# Fitting a helical minibinder to a DUF3168 protein

How can a binder cover a patch of alanine, proline and leucine while accommodating the polar groups around it? Nonpolar surfaces call for close packing, whereas polar groups that lose their water need new partners. This site on a DUF3168 domain-containing protein from Gammaproteobacteria posed both problems.

Target sequence, possibly a single domain: MNLDLRLTAAAATITPAFYPFPAPKDRPPLYVTYQRAGGRRHATLNSGAGAERGTFQIDVWGAKKGAVRELAEKLKDGLPDLLRVGDLSDNPDDYEADTSLHRASFDVTIWG

Starting minibinder, 78 residues: SLTLADFGLSEEWYSYAFQSIRSWFENRYGYSEEMSREEFKAIMLNPDEEVEGSDLAEMVRQFARELLAELIKELADQ

Modelled complex:
Amino acid sequence: MNLDLRLTAAAATITPAFYPFPAPKDRPPLYVTYQRAGGRRHATLNSGAGAERGTFQIDVWGAKKGAVRELAEKLKDGLPDLLRVGDLSDNPDDYEADTSLHRASFDVTIWG
Amino acid sequence: SLTLADFGLSEEWYSYAFQSIRSWFENRYGYSEEMSREEFKAIMLNPDEEVEGSDLAEMVRQFARELLAELIKELADQ
Repeated sequence: MNLDLRLTAAAATITPAFYPFPAPKDRPPLYVTYQRAGGRRHATLNSGAGAERGTFQIDVWGAKKGAVRELAEKLKDGLPDLLRVGDLSDNPDDYEADTSLHRASFDVTIWG
Repeated sequence: SLTLADFGLSEEWYSYAFQSIRSWFENRYGYSEEMSREEFKAIMLNPDEEVEGSDLAEMVRQFARELLAELIKELADQ
């Protein structure tokens, strides 16, 4: 099963506005993007293809900093209960002046 | 048996999810397919119904199955 699809399905229990970077033009005002930061398929001689691992950067975007932080916390709290998470680490908050959007960001490593 | 209808997802939810899956599909495969929001929802509610379909329709079926599994697991944990 595709790790991106598993991530998207799990995230959809929290928010359906979950898009591969970059977001579509008609995205909602509060939305989430994800992108691969790295990953590999782990193989062994005895099992063929092994467990797949992927690291994703998850970014929450919105006009209101509080809403952005709240959704980011929901994702960080909820995803480990839904997926096999290996690591989760915060990235610095940011503000994109060109779009006037706040960003909360974290990396998550998941196994298939 | 449970279906997504049992989880009370709003029309707005389906609209955003529809955008999400089309975005994923286009990003992954480099092309787009036509699908109405109504067709999307129909597939989501009956993902195992055997119907000839497009590559996008199959992606929607897989998403629906994964989502339903997650929602059922959450329900069981409450």

The binder's helix 1 lay mainly against target loops and strands, while its helix 3 met the helical surface around target A9 and A12. All structures and outcomes were computed rather than measured, with binding changes reflecting how a structure prediction model rated each interface. Each step was compared with the working design, the best variant up to that point.

## 1. L67Q

L67Q made predicted binding much weaker and was dropped. Binder L67, in helix 3, had rested against target A12. A polar amide probably suited that methyl group poorly, although the variant could not be placed reliably enough to show new contacts.

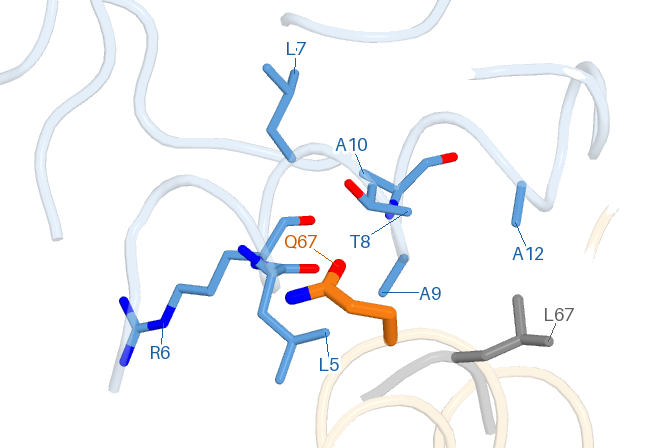
L67Q overlaid on the earlier pose near target A9 and A12, with the old side chain gray, the new one orange and target residues blue. In every panel, a dashed line is a polar contact in that particular model; a bond that most other predictions lack is treated as absent in the text.

## 2. E66Y+L67E

The calculation strongly disfavored E66Y+L67E, so the starting design stayed. Binder E66 had touched target M1, and binder L67 target A12; the variant had no dependable pose. The edits were not separated, but a second polar replacement at position 67 reinforced the case for a nonpolar residue there.

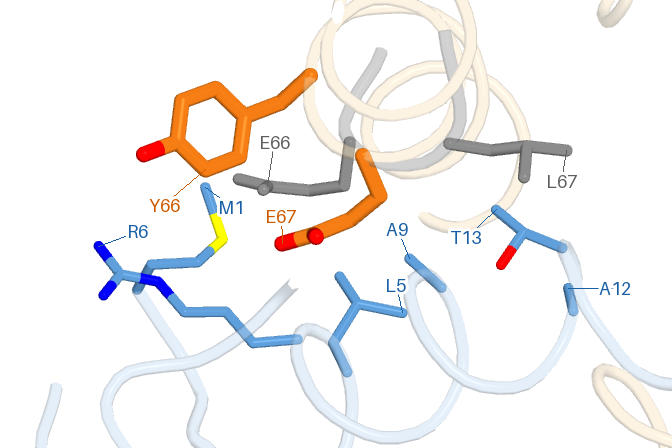
E66Y+L67E overlaid on the earlier pose near target M1, A9 and A12.

## 3. W24E+R28E

W24E+R28E was far less likely to bind, by the model, and was discarded. In helix 1, binder W24 had covered target N2, D4 and P20 and hydrogen-bonded to target Y34, while binder R28 grazed target N2. No reliable complex emerged. Lost packing or added negative charge near target D4 could have been responsible.

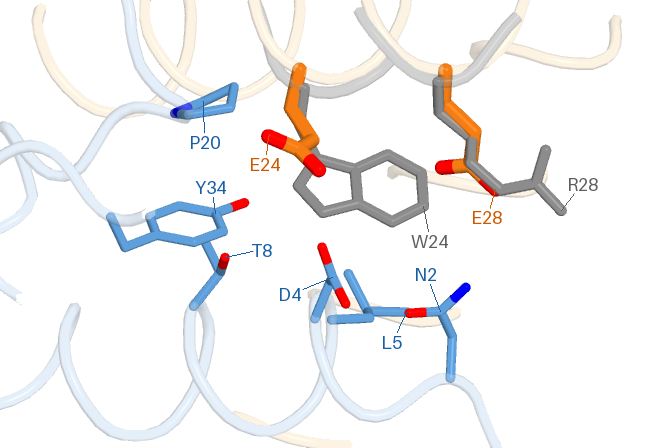
W24E+R28E overlaid on the earlier pose near target N2, D4, P20 and Y34.

## 4. W13I+Q62M

W13I+Q62M was predicted to diminish binding sharply and was not kept. Binder W13 had lain against target P16, whereas binder Q62 scarcely reached target L5. Aromatic rings pack well on proline, making the lost ring a plausible cause, but the new pose was uncertain and Q62M could have contributed.

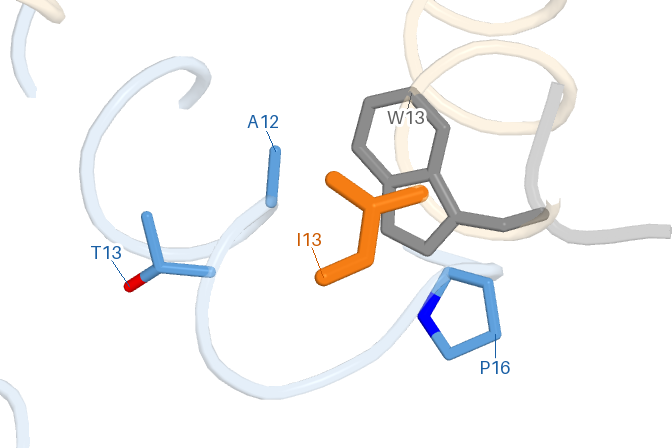
W13I beside target A12, T13 and P16.

## 5. Q19H

Q19H was far inferior by the score and was set aside. Binder Q19, in helix 1, had hydrogen-bonded to target Y19 and D26, including the latter's backbone. The variant lacked a trustworthy placement; perhaps the rigid imidazole fitted poorly beside this loop.

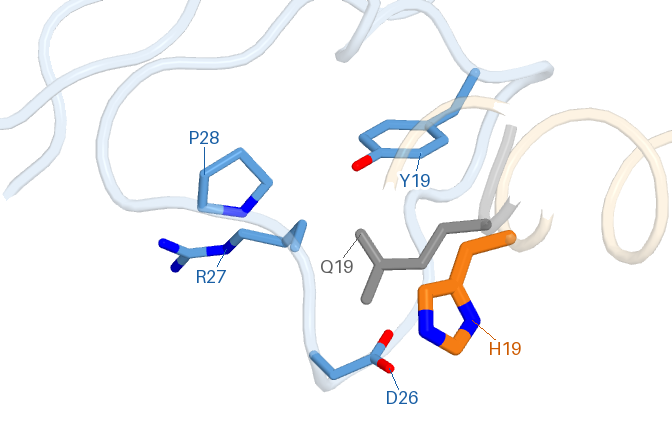
Q19H beside target Y19, D26 and P28.

## 6. R28Q

With R28Q, predicted binding was stronger, and this variant became the working design. The binder's arginine had only brushed target N2, and glutamine made no persistent target contact. The contacts therefore did not explain the gain.

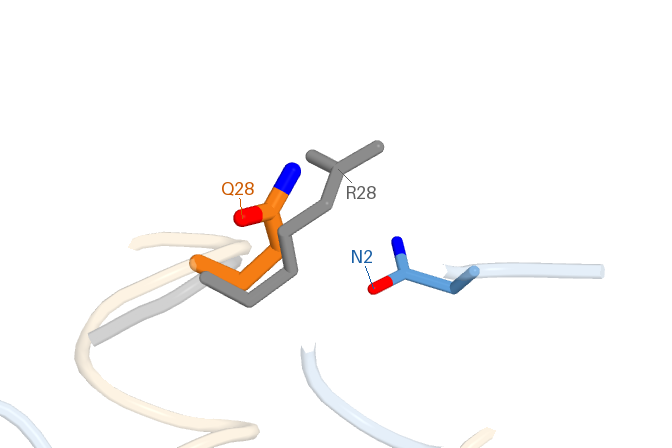
R28Q beside target N2.

## 7. E74R

E74R left predicted binding about the same and was not adopted. Binder E74, in helix 3, had hardly reached target L82. Arginine packed there and hydrogen-bonded to target T13, while binder K73 bonded to the backbone of target L82. Binder W24 lost contact with target L5, possibly offsetting these additions.

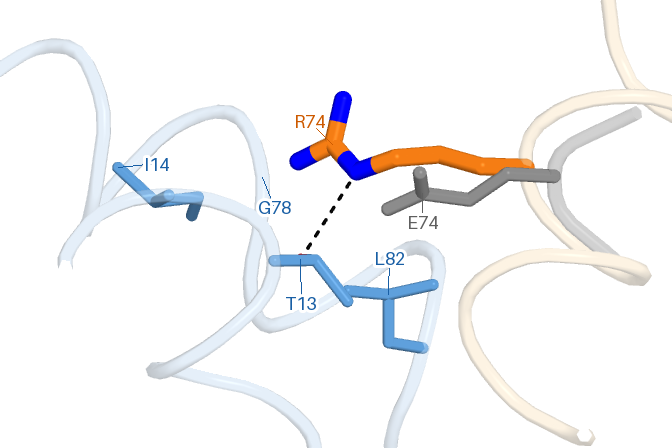
E74R beside target T13 and L82.

## 8. W13Y+E74R

The calculation had no clear preference for W13Y+E74R, so neither edit was retained. Binder W13 had contacted target A12 in the working design; tyrosine hydrogen-bonded to that residue's backbone and lay against target P16. Binder R74 again engaged target T13 and L82, and binder W24 again lost target L5. A smaller aromatic ring thus seemed acceptable at position 13.

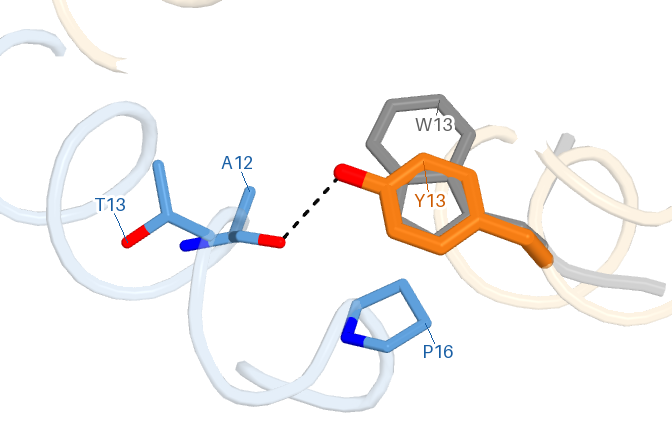
W13Y beside target A12, T13 and P16.

## 9. A17E

Predicted binding was far weaker with A17E, which was rejected. Binder A17, in helix 1, had no lasting target contact, and the variant's placement was unresolved, so contacts offered no explanation. There may simply have been no room for a larger, charged group.

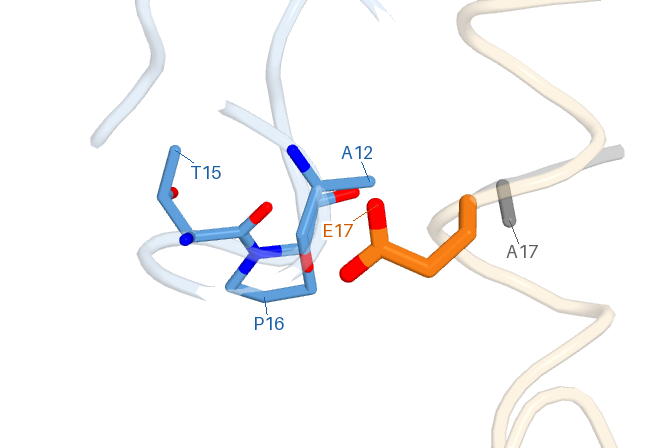
A17E near target A12, T15 and P16.

## 10. I21M+F63I

I21M+F63I was heavily disfavored by the calculation and went no further. Binder I21 had skimmed target T8, and binder F63 had pressed against target A9. The variant gave no reliable pose. Isoleucine, branched close to the backbone, may have fitted poorly at position 63, or methionine may have disturbed the binder's own packing.

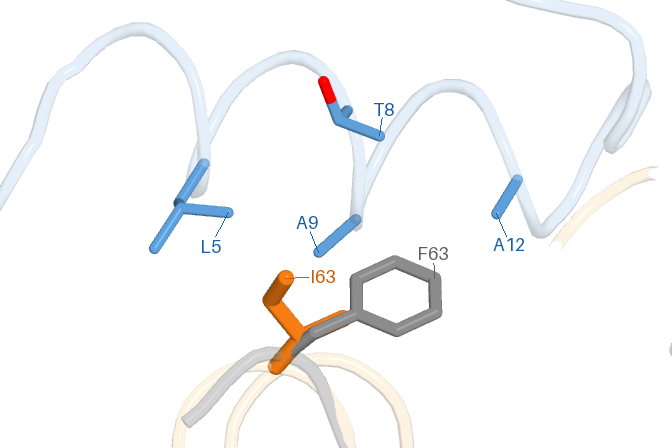
F63I overlaid on the earlier pose near target L5, T8, A9 and A12.

## 11. E70N

E70N was predicted to boost binding greatly and joined R28Q in the working design. Just before this edit, binder E70 in helix 3 had no stable target contact. Asparagine hydrogen-bonded to the backbone of target A9 and packed against target L82. Unlike a carboxylate, its amide can donate a hydrogen bond to a backbone carbonyl, which may explain the gain.

Neighbors may also have helped: binder E66 gained a salt bridge to target R6 and contact with target A9, while binder K73 settled against target L82.

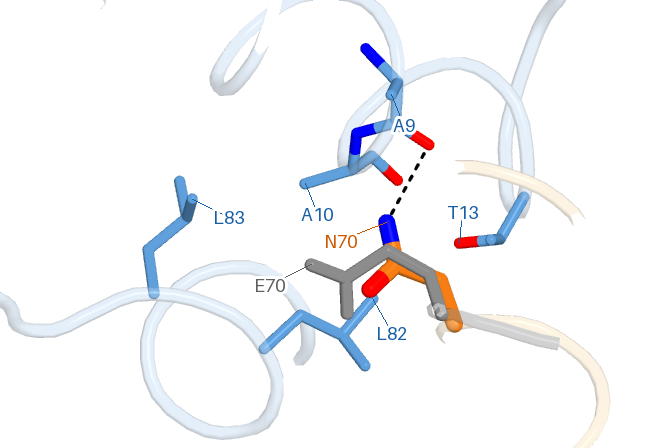
E70N beside target A9, T13 and L82.

## 12. W13F+W24L

W13F+W24L was superior by the score, and both edits were carried forward. Binder F13 kept the contact with target P16 and added target A12. At binder position 24, packing shifted from target N2 and D4 to target D4 and L5. Binder Q28 gained a hydrogen bond to target N2, although binder E66 lost its packing against target M1 and A9. Smaller hydrophobic groups may have seated helix 1 better, but neither edit could be credited alone.

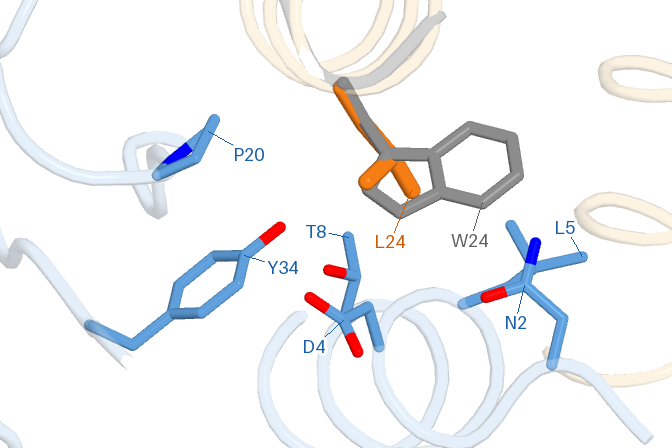
W24L beside target N2, D4 and L5.

## 13. Y16F+F63L

By the model, Y16F+F63L was about as likely to bind as the working design, which stayed in place. Binder F16 preserved tyrosine's contacts with target P16 and P28, suggesting that the hydroxyl was dispensable. Binder L63 kept target L5 and A9 but lost target T8 and A12. Position 63 apparently did not require a ring, so lost aromaticity alone was an unlikely explanation for step 10.

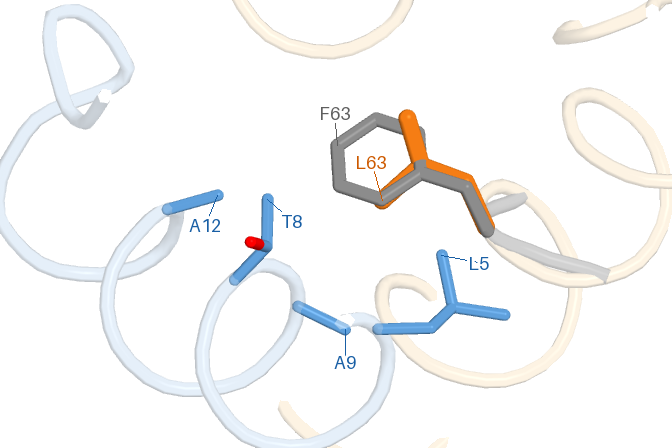
F63L beside target L5, T8, A9 and A12.

## 14. E74V

E74V was roughly level by the score and was not kept. By this stage, binder E74 touched target T13 and L82 and hydrogen-bonded to the threonine. Valine retained the packing without the bond, which therefore seemed to matter little. Elsewhere, binder E66 regained target A9, while binder D77 approached the like-charged target D81.

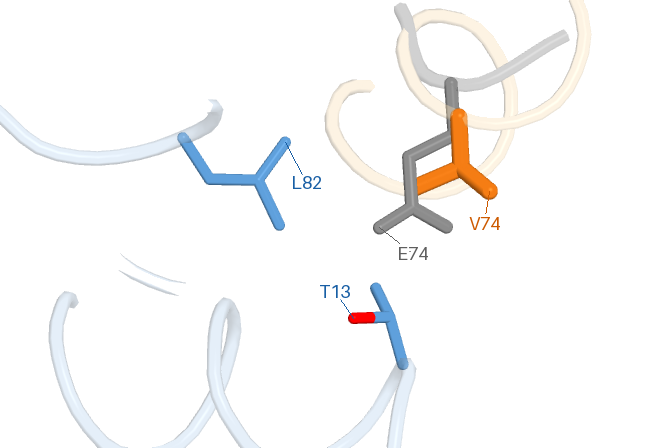
E74V beside target T13 and L82.

## 15. Q19D

Predicted binding hardly changed with Q19D, and glutamine stayed. Binder Q19 had packed against target Y19, P24 and D26, hydrogen-bonding to the tyrosine and aspartate. The shorter replacement only grazed target Y19, suggesting that this network contributed less than its appearance implied.

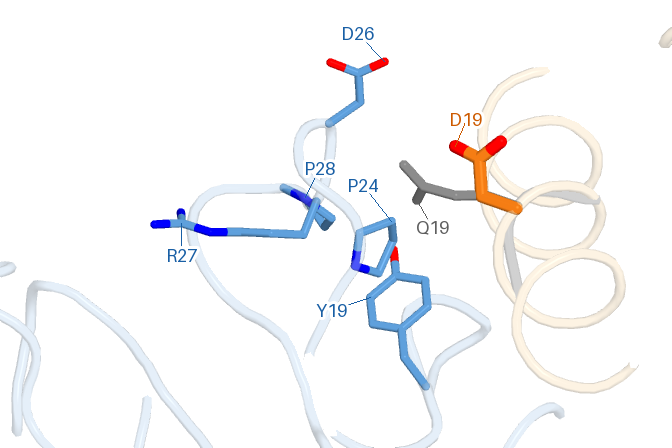
Q19D beside target Y19, P24 and D26.

## 16. Q19E

Q19E was neither clearly favored nor disfavored by the calculation, leaving the working design unchanged. Binder E19 lost glutamine's hydrogen bonds and brought negative charge near target D26. The contacts did not explain this tolerance. Histidine's result in step 5 may thus have reflected its shape, or the earlier sequence background, more than lost bonds.

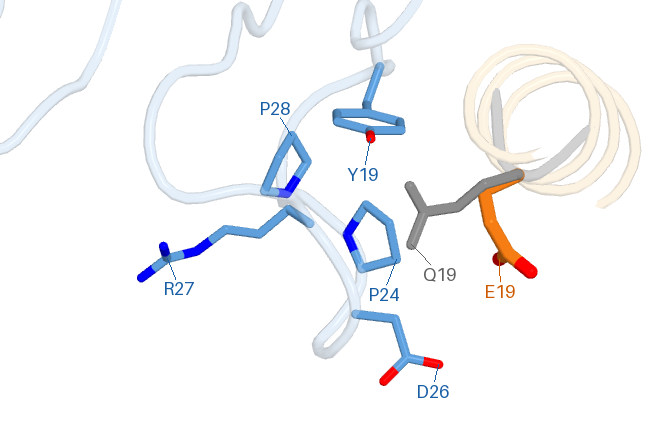
Q19E beside target Y19, P24 and D26.

## What this target wants from a binder

The best design carried W13F+W24L+R28Q+E70N. Its predicted binding was much stronger than that of the start, and its interface was modelled with confidence.

Final sequence: SLTLADFGLSEEFYSYAFQSIRSLFENQYGYSEEMSREEFKAIMLNPDEEVEGSDLAEMVRQFARELLANLIKELADQ

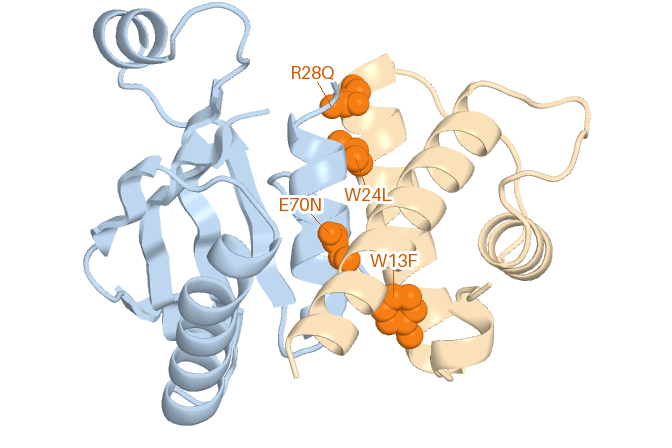
The final complex, with the target pale blue, the binder pale orange and the side chains of W13F+W24L+R28Q+E70N as orange spheres.

On binder helix 3, the predictions favored nonpolar side chains at positions 63 and 67, against target L5, A9 and A12, with binder L71 covering target T13. The largest gain came from asparagine at binder position 70, a short, neutral donor facing the target backbone. Position 74 was permissive.

On binder helix 1, they favored aromatic rings at positions 13 and 16 against the target's prolines, leucine at 24 when paired with phenylalanine at 13, and glutamine over arginine at 28. Position 19 accepted glutamine or either acid. Binder S20, S23 and N27 contacted the target strand from F18 to P20 but were never varied.

The predictions argued against polar replacements at binder position 67, glutamate at 17 and histidine at 19. They also disfavored acids at 24 and 28 together, and isoleucine at 13 or 63, although that evidence came only from paired edits.